# Shaping a minibinder against a ParB/Srx family protein

The target is a ParB/Srx family N-terminal domain-containing protein from Enterobacteriaceae. The site is an alanine-rich helix, together with a neighbouring helix and the adjoining loops.

Target sequence: KAKAPKKASSKKITKAQEAALKIALEAAAVEYVPLSDLVKSPLNVRSIPYSVDSVRGLADSIETLGLLQNPIVHTLADGQSGVAAGGRRLTALQLLAQEGRLAADHTVMVKRVSDDIAALASVAE

Starting binder, 82 residues: SPPEEFIRRVMENPELLREAVRELEEKEPETADEYEEILSKVLSKYGFDLKELIKNMSENQKKMFLAELVISIFSAERALNQ

Predicted complex (target, then binder):
Amino acid sequence: KAKAPKKASSKKITKAQEAALKIALEAAAVEYVPLSDLVKSPLNVRSIPYSVDSVRGLADSIETLGLLQNPIVHTLADGQSGVAAGGRRLTALQLLAQEGRLAADHTVMVKRVSDDIAALASVAE
Amino acid sequence: SPPEEFIRRVMENPELLREAVRELEEKEPETADEYEEILSKVLSKYGFDLKELIKNMSENQKKMFLAELVISIFSAERALNQ
């Protein structure tokens, strides 16, 4: 087993948190959620939406290859699924739907976690 | 539920949270078994019996619970705001 090299003081979470997050995400339930039920989580540290131009390449890749990594979600108070990690992927999927290249109710494979795990995941991304 | 109540009671102990974070940061555990040993030792000082709580959990349930406990401890300790 190998440890990641130590990084300068810019690291946001500890190695223990990283390891716990990895274990939690591997054990987390996989769910299929309609794109229309996915929203940006209030926990998502990015406060400014991605521009459609900045994610166009990713959207084209998703259309061709499919979504290869699962967004991390948690259940919001209103019942929607808040994307805590995977905001670029959410934006790209929304772009595809907006352009008619994906059904608005397209189901997305996600990993659902608790609020605490989602908060950590949002910071680690 | 007993696991949720356990977590809530643990989080009510600032000294426990600080000690747990110190141990986790020092030892840098990477597996659920390592989490169990470190946390069981710390929690026993404060009257909590982690091993008893998780003894009947499946391997996957244990992994999720221990990871959740670690993550919750870090979150709660951060919130203490010195």

All structures and binding outcomes described here come from computational prediction, not from measurement.

At the start, binder helix 5 lays Lys63, Met64, Ala67, Val70 and Phe74 along the target from Ala16 to Ala28, assisted by Tyr35 from binder helix 3. Binder Glu68 and Ser72 hydrogen-bond to target Ser114 and Asp116, respectively, and binder Ile71 bridges the two target helices. Each design modifies the best so far, the incumbent, and all substitutions are in the binder.

## The flanking loop and the central helix

What does P29M/E34Y do? Predicted binding is essentially unchanged, so the starting design remains the incumbent. Binder Pro29, in a loop, grazes target Ala19, while methionine finds no lasting contact. Position 34, on helix 3, has no steady partner with either residue. Elsewhere, binder Glu30 and Ser75 gain contacts with target Ala19 and Gln17, and binder Ile71 leaves target Asp116.

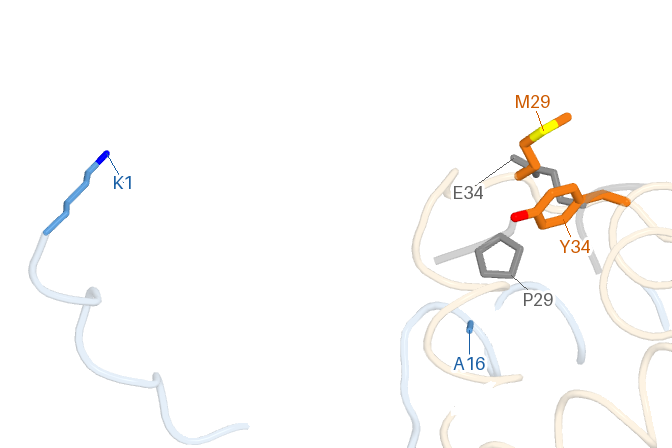
P29M/E34Y is shown with target Lys1 and Ala16, with old side chains in gray, new ones in orange and target residues in blue. These views use one predicted model apiece and draw its polar contacts as dashes; the discussion ignores those that don't recur across predictions.

How does A67F fare? It is predicted to impair binding severely and is discarded. Binder Ala67 sits against target Ala20 and Ala24, and with phenylalanine there is no reliable bound arrangement. Facing alanines let helices approach closely, probably leaving no room for a ring.

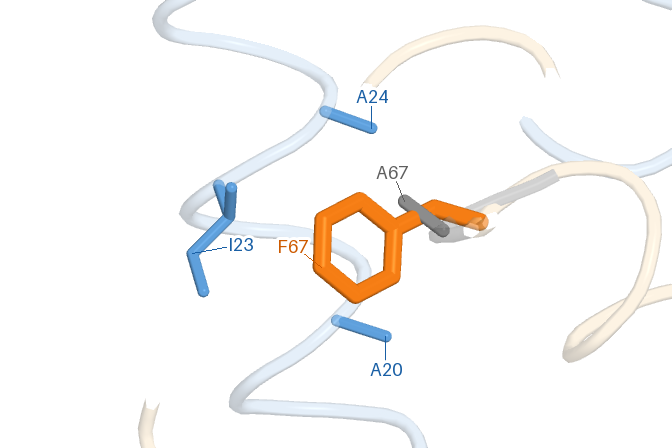
A67F is shown with target Ala20, Ile23 and Ala24.

What follows from P29W? The predicted effect is neutral, and the incumbent stays. Tryptophan, like proline, only brushes target Ala19, so its large surface apparently goes unused. Binder Tyr35 loses its contacts with target Ala20 at no evident cost.

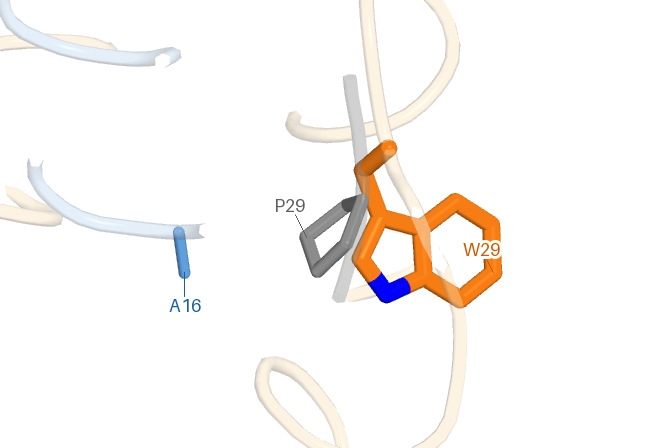
P29W is shown with target Ala16.

What about A67G/F74M? Predicted binding is much weaker, and the pair is dropped. Binder Ala67 rests on target Ala20 and Ala24, and binder Phe74 on target Ala16 and Gln17, but the variant cannot be placed with confidence. Glycine may loosen the helix and methionine may cover less than the ring, though neither is tested alone.

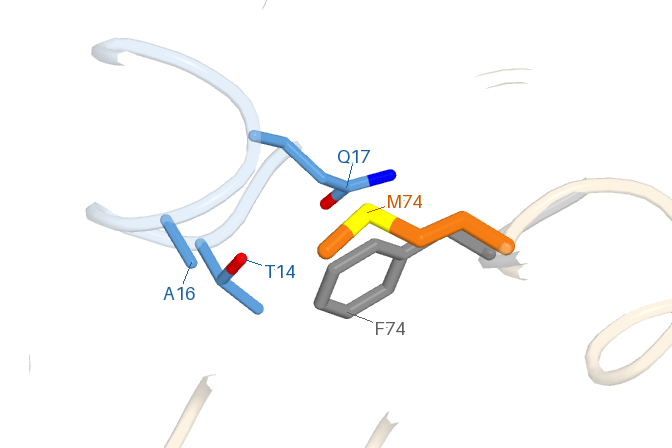
F74M is overlaid on the incumbent's pose, with target Thr14, Ala16 and Gln17.

## The rim and the polar patch

How does L24R/K63V compare? The predicted effect is strongly negative, so the incumbent stands. Binder Leu24, on helix 2, skims target Ala16, and binder Lys63 leans on target Ile23. The variant has no dependable pose. A charge replacing leucine or a short, branched residue replacing lysine could each be responsible.

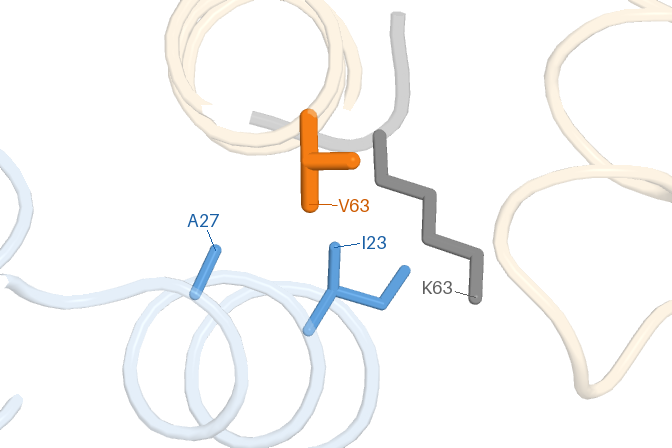
K63V is shown with target Ile23 and Ala27.

What happens with L24F/S72E? Predicted binding is about the same, and neither substitution is kept. Phenylalanine touches target Ala16 as lightly as leucine does. On helix 5, Glu72 replaces a hydrogen bond to target Asp116 with a nearby like charge, and binder Glu68 loses its bond to target Ser114. These changes look unfavorable, so the contacts do not explain the tolerance.

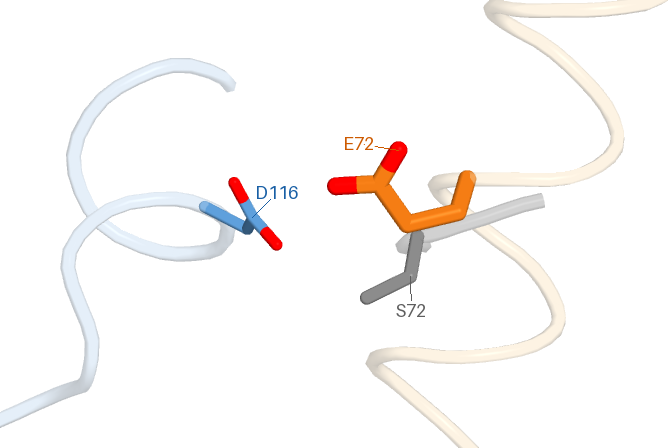
S72E is shown with target Asp116.

What is the effect of N60Q? It is predicted to strengthen binding, and this design becomes the incumbent. Glutamine extends the same amide one carbon farther from helix 5, yet both residues merely graze target Ala27. The contacts offer no clear reason for the gain.

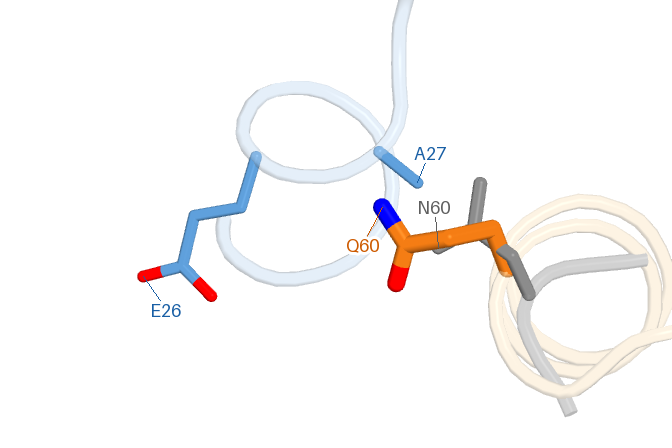
N60Q is shown with target Glu26 and Ala27.

Where does E37K/E68Q lead? Predicted binding is improved, and both substitutions carry forward. Position 37, on helix 3, makes no persistent target contact before or after. Binder Gln68 keeps glutamate's hydrogen bond to target Ser114 and its packing against target Ile117. Removing a negative charge may help, since Glu68 lies near target Asp116 in the starting design, but the benefit cannot be assigned to either substitution alone.

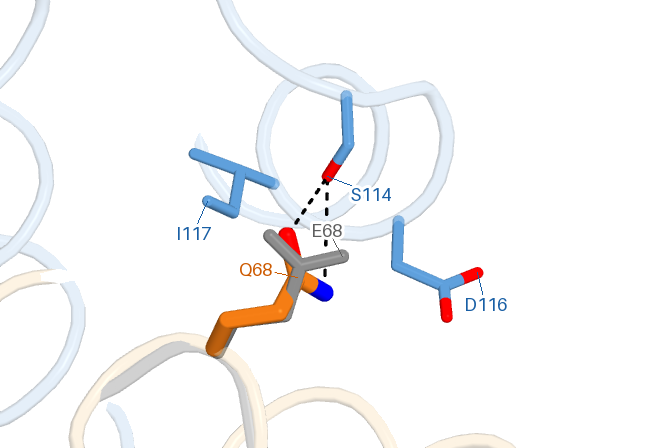
E68Q is shown with target Ser114, Asp116 and Ile117.

## The target's alanine-rich face

What does M64W/V70I do? Predicted binding is greatly reduced, and the pair is rejected. Binder Met64 covers target Ala24, Ala27 and Ala28, while binder Val70 meets target Ala20. With both enlarged, no convincing complex emerges, perhaps because the added bulk holds the helices apart.

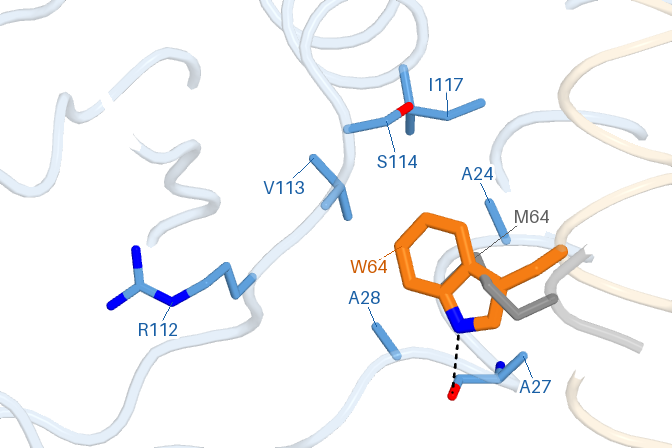
M64W is shown with target Ala24, Ala27, Ala28, Arg112, Val113, Ser114 and Ile117.

And V70L on its own? It is predicted to weaken binding sharply, so valine stays. Leucine still reaches target Ala20, but the binder moves. Its Tyr35 trades packing and a backbone hydrogen bond at target Ala20 for packing at Ala19, and its Glu28 leaves target Lys15. New contacts with target Ile23 and Ala27 apparently cannot compensate for the altered fit.

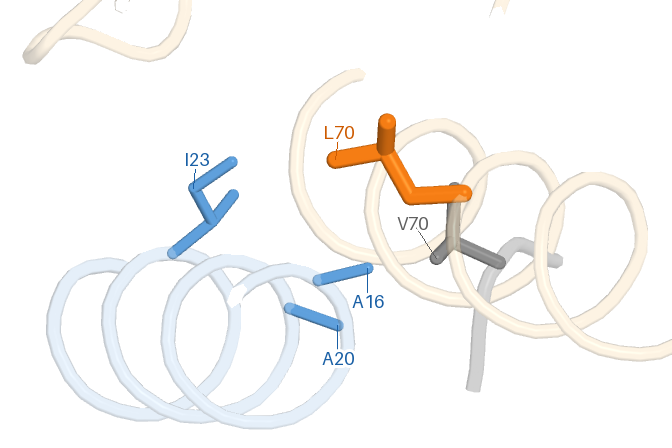
V70L is shown with target Ala16, Ala20 and Ile23.

How does L24I fare? Predicted binding is weaker, and leucine is retained. Both isomers just brush target Ala16. However, binder Tyr35 switches its hydrogen bond from the backbone of target Ala20 to that of Ala16, and binder Glu28 loses target Lys15. Branching nearer the backbone may disturb how helix 2 sits within the binder.

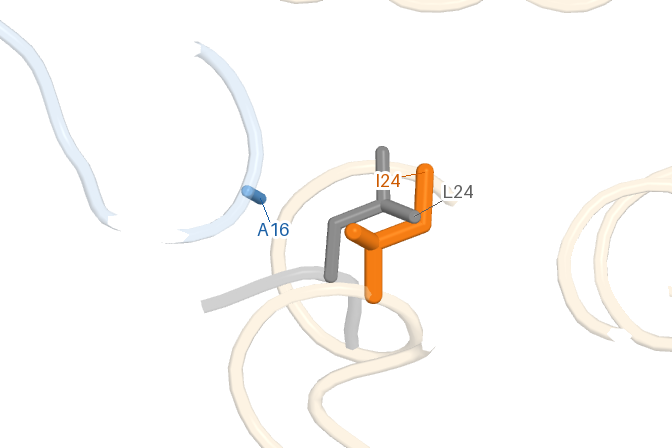
L24I is shown with target Ala16.

What comes of V70D? The predicted effect is strongly negative, leaving the incumbent in place. Valine offers target Ala20 a nonpolar surface, whereas the aspartate variant has no trustworthy pose. Burying a carboxylate against a methyl group would probably strip away its water without supplying a polar partner.

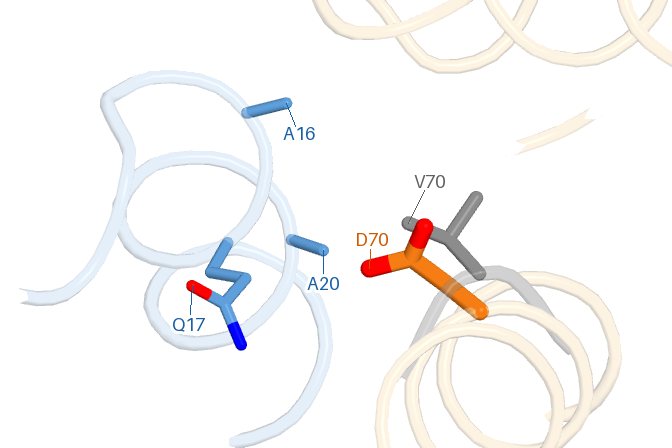
V70D is overlaid on the incumbent's pose, with target Ala16, Gln17 and Ala20.

What about L24F/A67L? The pair is predicted to impair binding greatly and is set aside. In the incumbent, Leu24 grazes target Ala16 and Ala67 nestles among target Ala20, Ile23 and Ala24. The variant's placement is uncertain. Because L24F is tolerated in an earlier pairing, crowding by Leu67 is the likelier cause.

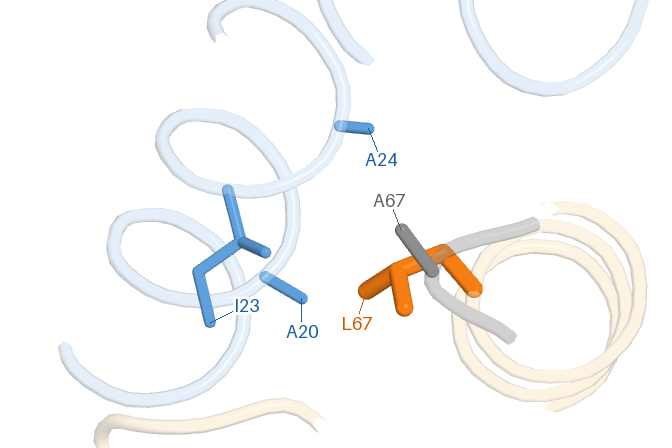
A67L is shown with target Ala20, Ile23 and Ala24.

How does L24I/K63W compare? Predicted binding is far weaker, and neither substitution is adopted. Binder Leu24 and Lys63 lightly touch target Ala16 and Ile23, respectively, while the variant settles into no reliable pose. L24I alone costs less, which suggests that the bulky tryptophan adds to the damage.

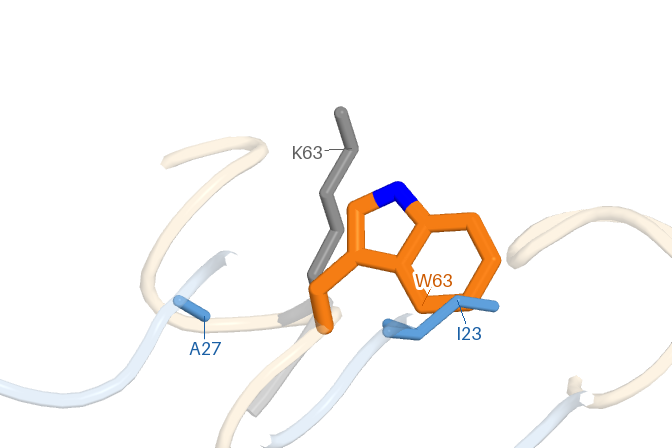
K63W is overlaid on the incumbent's pose, with target Ile23 and Ala27.

## The helix contacts and their borders

What happens with Y35M/S75A? Predicted binding is stronger, making this the incumbent. Binder Met35 gives up tyrosine's hydrogen bond to the backbone of target Ala20, but keeps the packing against Ala20 and Ile23 and adds target Ala19. A flexible nonpolar chain may suit this surface. Binder Ala75, like serine, scarcely meets target Asp116, though it could stabilize helix 5. Either or both may contribute.

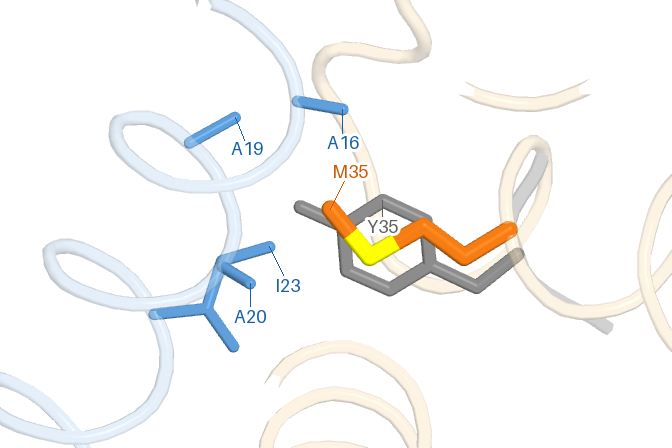
Y35M is shown with target Ala16, Ala19, Ala20 and Ile23.

What does K63Y/A67V do? Predicted binding is much reduced, so the incumbent holds. Binder Val67 retains alanine's contacts with target Ala20, Ile23 and Ala24, but binder Tyr63 loses lysine's hold on Ile23. Binder Met35 also leaves target Ile23, and binder Met64 leaves target Ala28. Valine may wedge the helices apart, although its effect is not isolated.

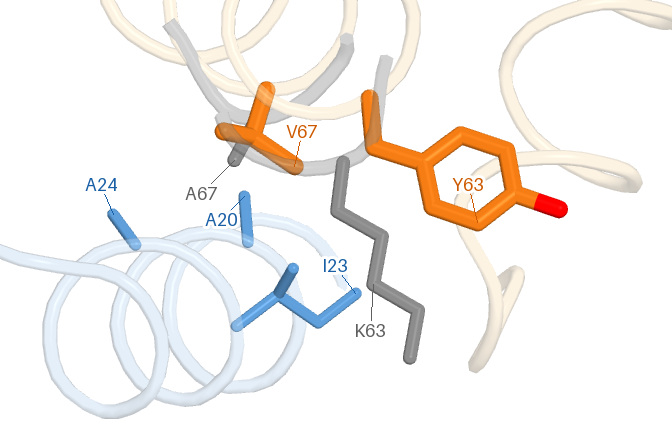
K63Y/A67V is shown with target Ala20, Ile23 and Ala24.

What follows from E28D? Predicted binding is essentially unchanged, and glutamate stays. Either acidic residue in this binder loop lies against target Lys15, so the difference in length seems unimportant.

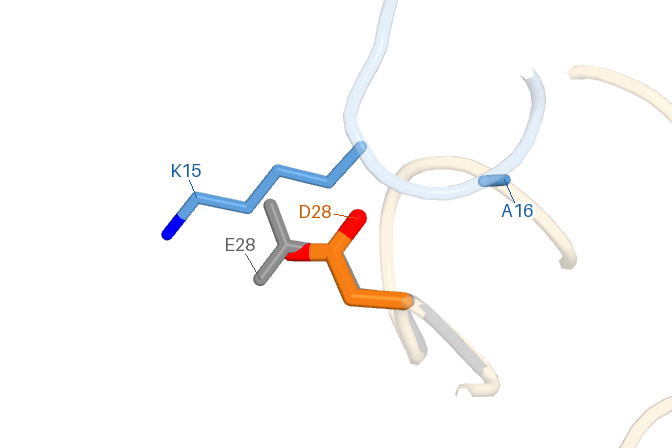
E28D is shown with target Lys15 and Ala16.

How does P29I/A67T fare? It is predicted to weaken binding greatly and is dropped. Binder Pro29 skims target Ala16 and Ala19, and isoleucine only the latter. Binder Thr67 keeps alanine's partners, but binder Glu28, Met35 and Gln68 lose contacts with target Lys15, Ala19 and Ser114, respectively, while new ones form at target Ala27. Threonine's branched, polar side chain plausibly disturbs the fit, though Ile29 may share the blame.

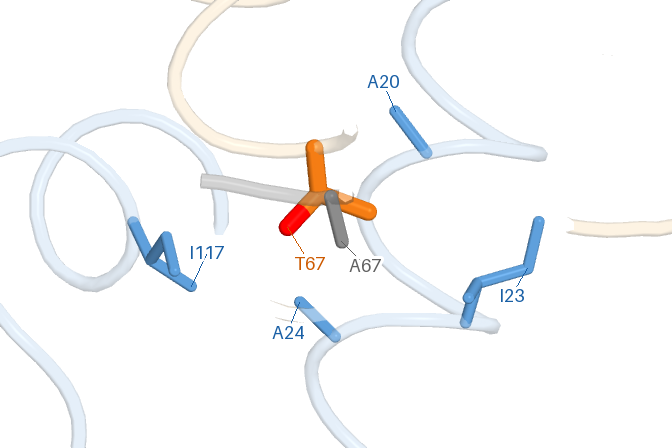
A67T is shown with target Ala20, Ile23, Ala24 and Ile117.

What is the effect of R78L? Predicted binding stays about level, and arginine is kept. Neither side chain at this helix 5 position engages the target steadily, which may be why losing the charge matters little.

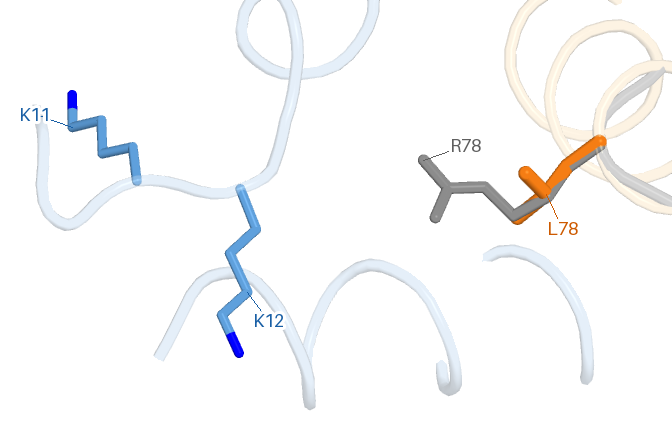
R78L is shown with target Lys11 and Lys12.

## The whole interface

The best design carries Y35M/E37K/N60Q/E68Q/S75A. Its predicted binding is far stronger than the starting design's, and its interface is modelled with confidence.

Final sequence: SPPEEFIRRVMENPELLREAVRELEEKEPETADEMEKILSKVLSKYGFDLKELIKNMSEQQKKMFLAQLVISIFAAERALNQ

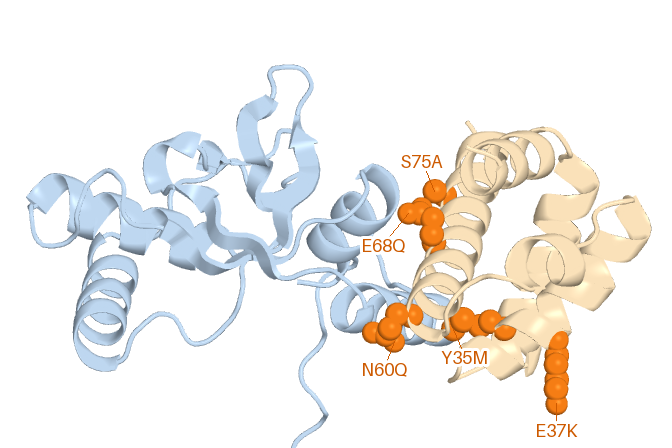
The final complex shows the target in pale blue and the binder in pale orange, with side chains that differ from the start as orange spheres.

The predictions favor a close, nonpolar fit against the target's alanine-rich helix. Binder Ala67 and Val70 form its center, and every design altering either has much weaker predicted binding. Larger hydrophobic binder residues surround them: Met64 over target Ala24, Ala27 and Ala28, Ile71 between the target helices, and Phe74 against target Ala16 and Gln17. Binder Met35, favored together with Ala75, extends this surface.

At the edges, the favored binder offers neutral hydrogen-bonding groups, Gln68 (introduced with Lys37) and Ser72, to target Ser114 and Asp116, and an acidic residue to target Lys15. It also has Gln60 and retains Leu24 and Lys63. The predictions argue against bulk at binder position 67, leucine or a negative charge at 70, and isoleucine at 24, and they show no gain from the hydrophobic substitutions tried at peripheral positions 29, 34 and 78.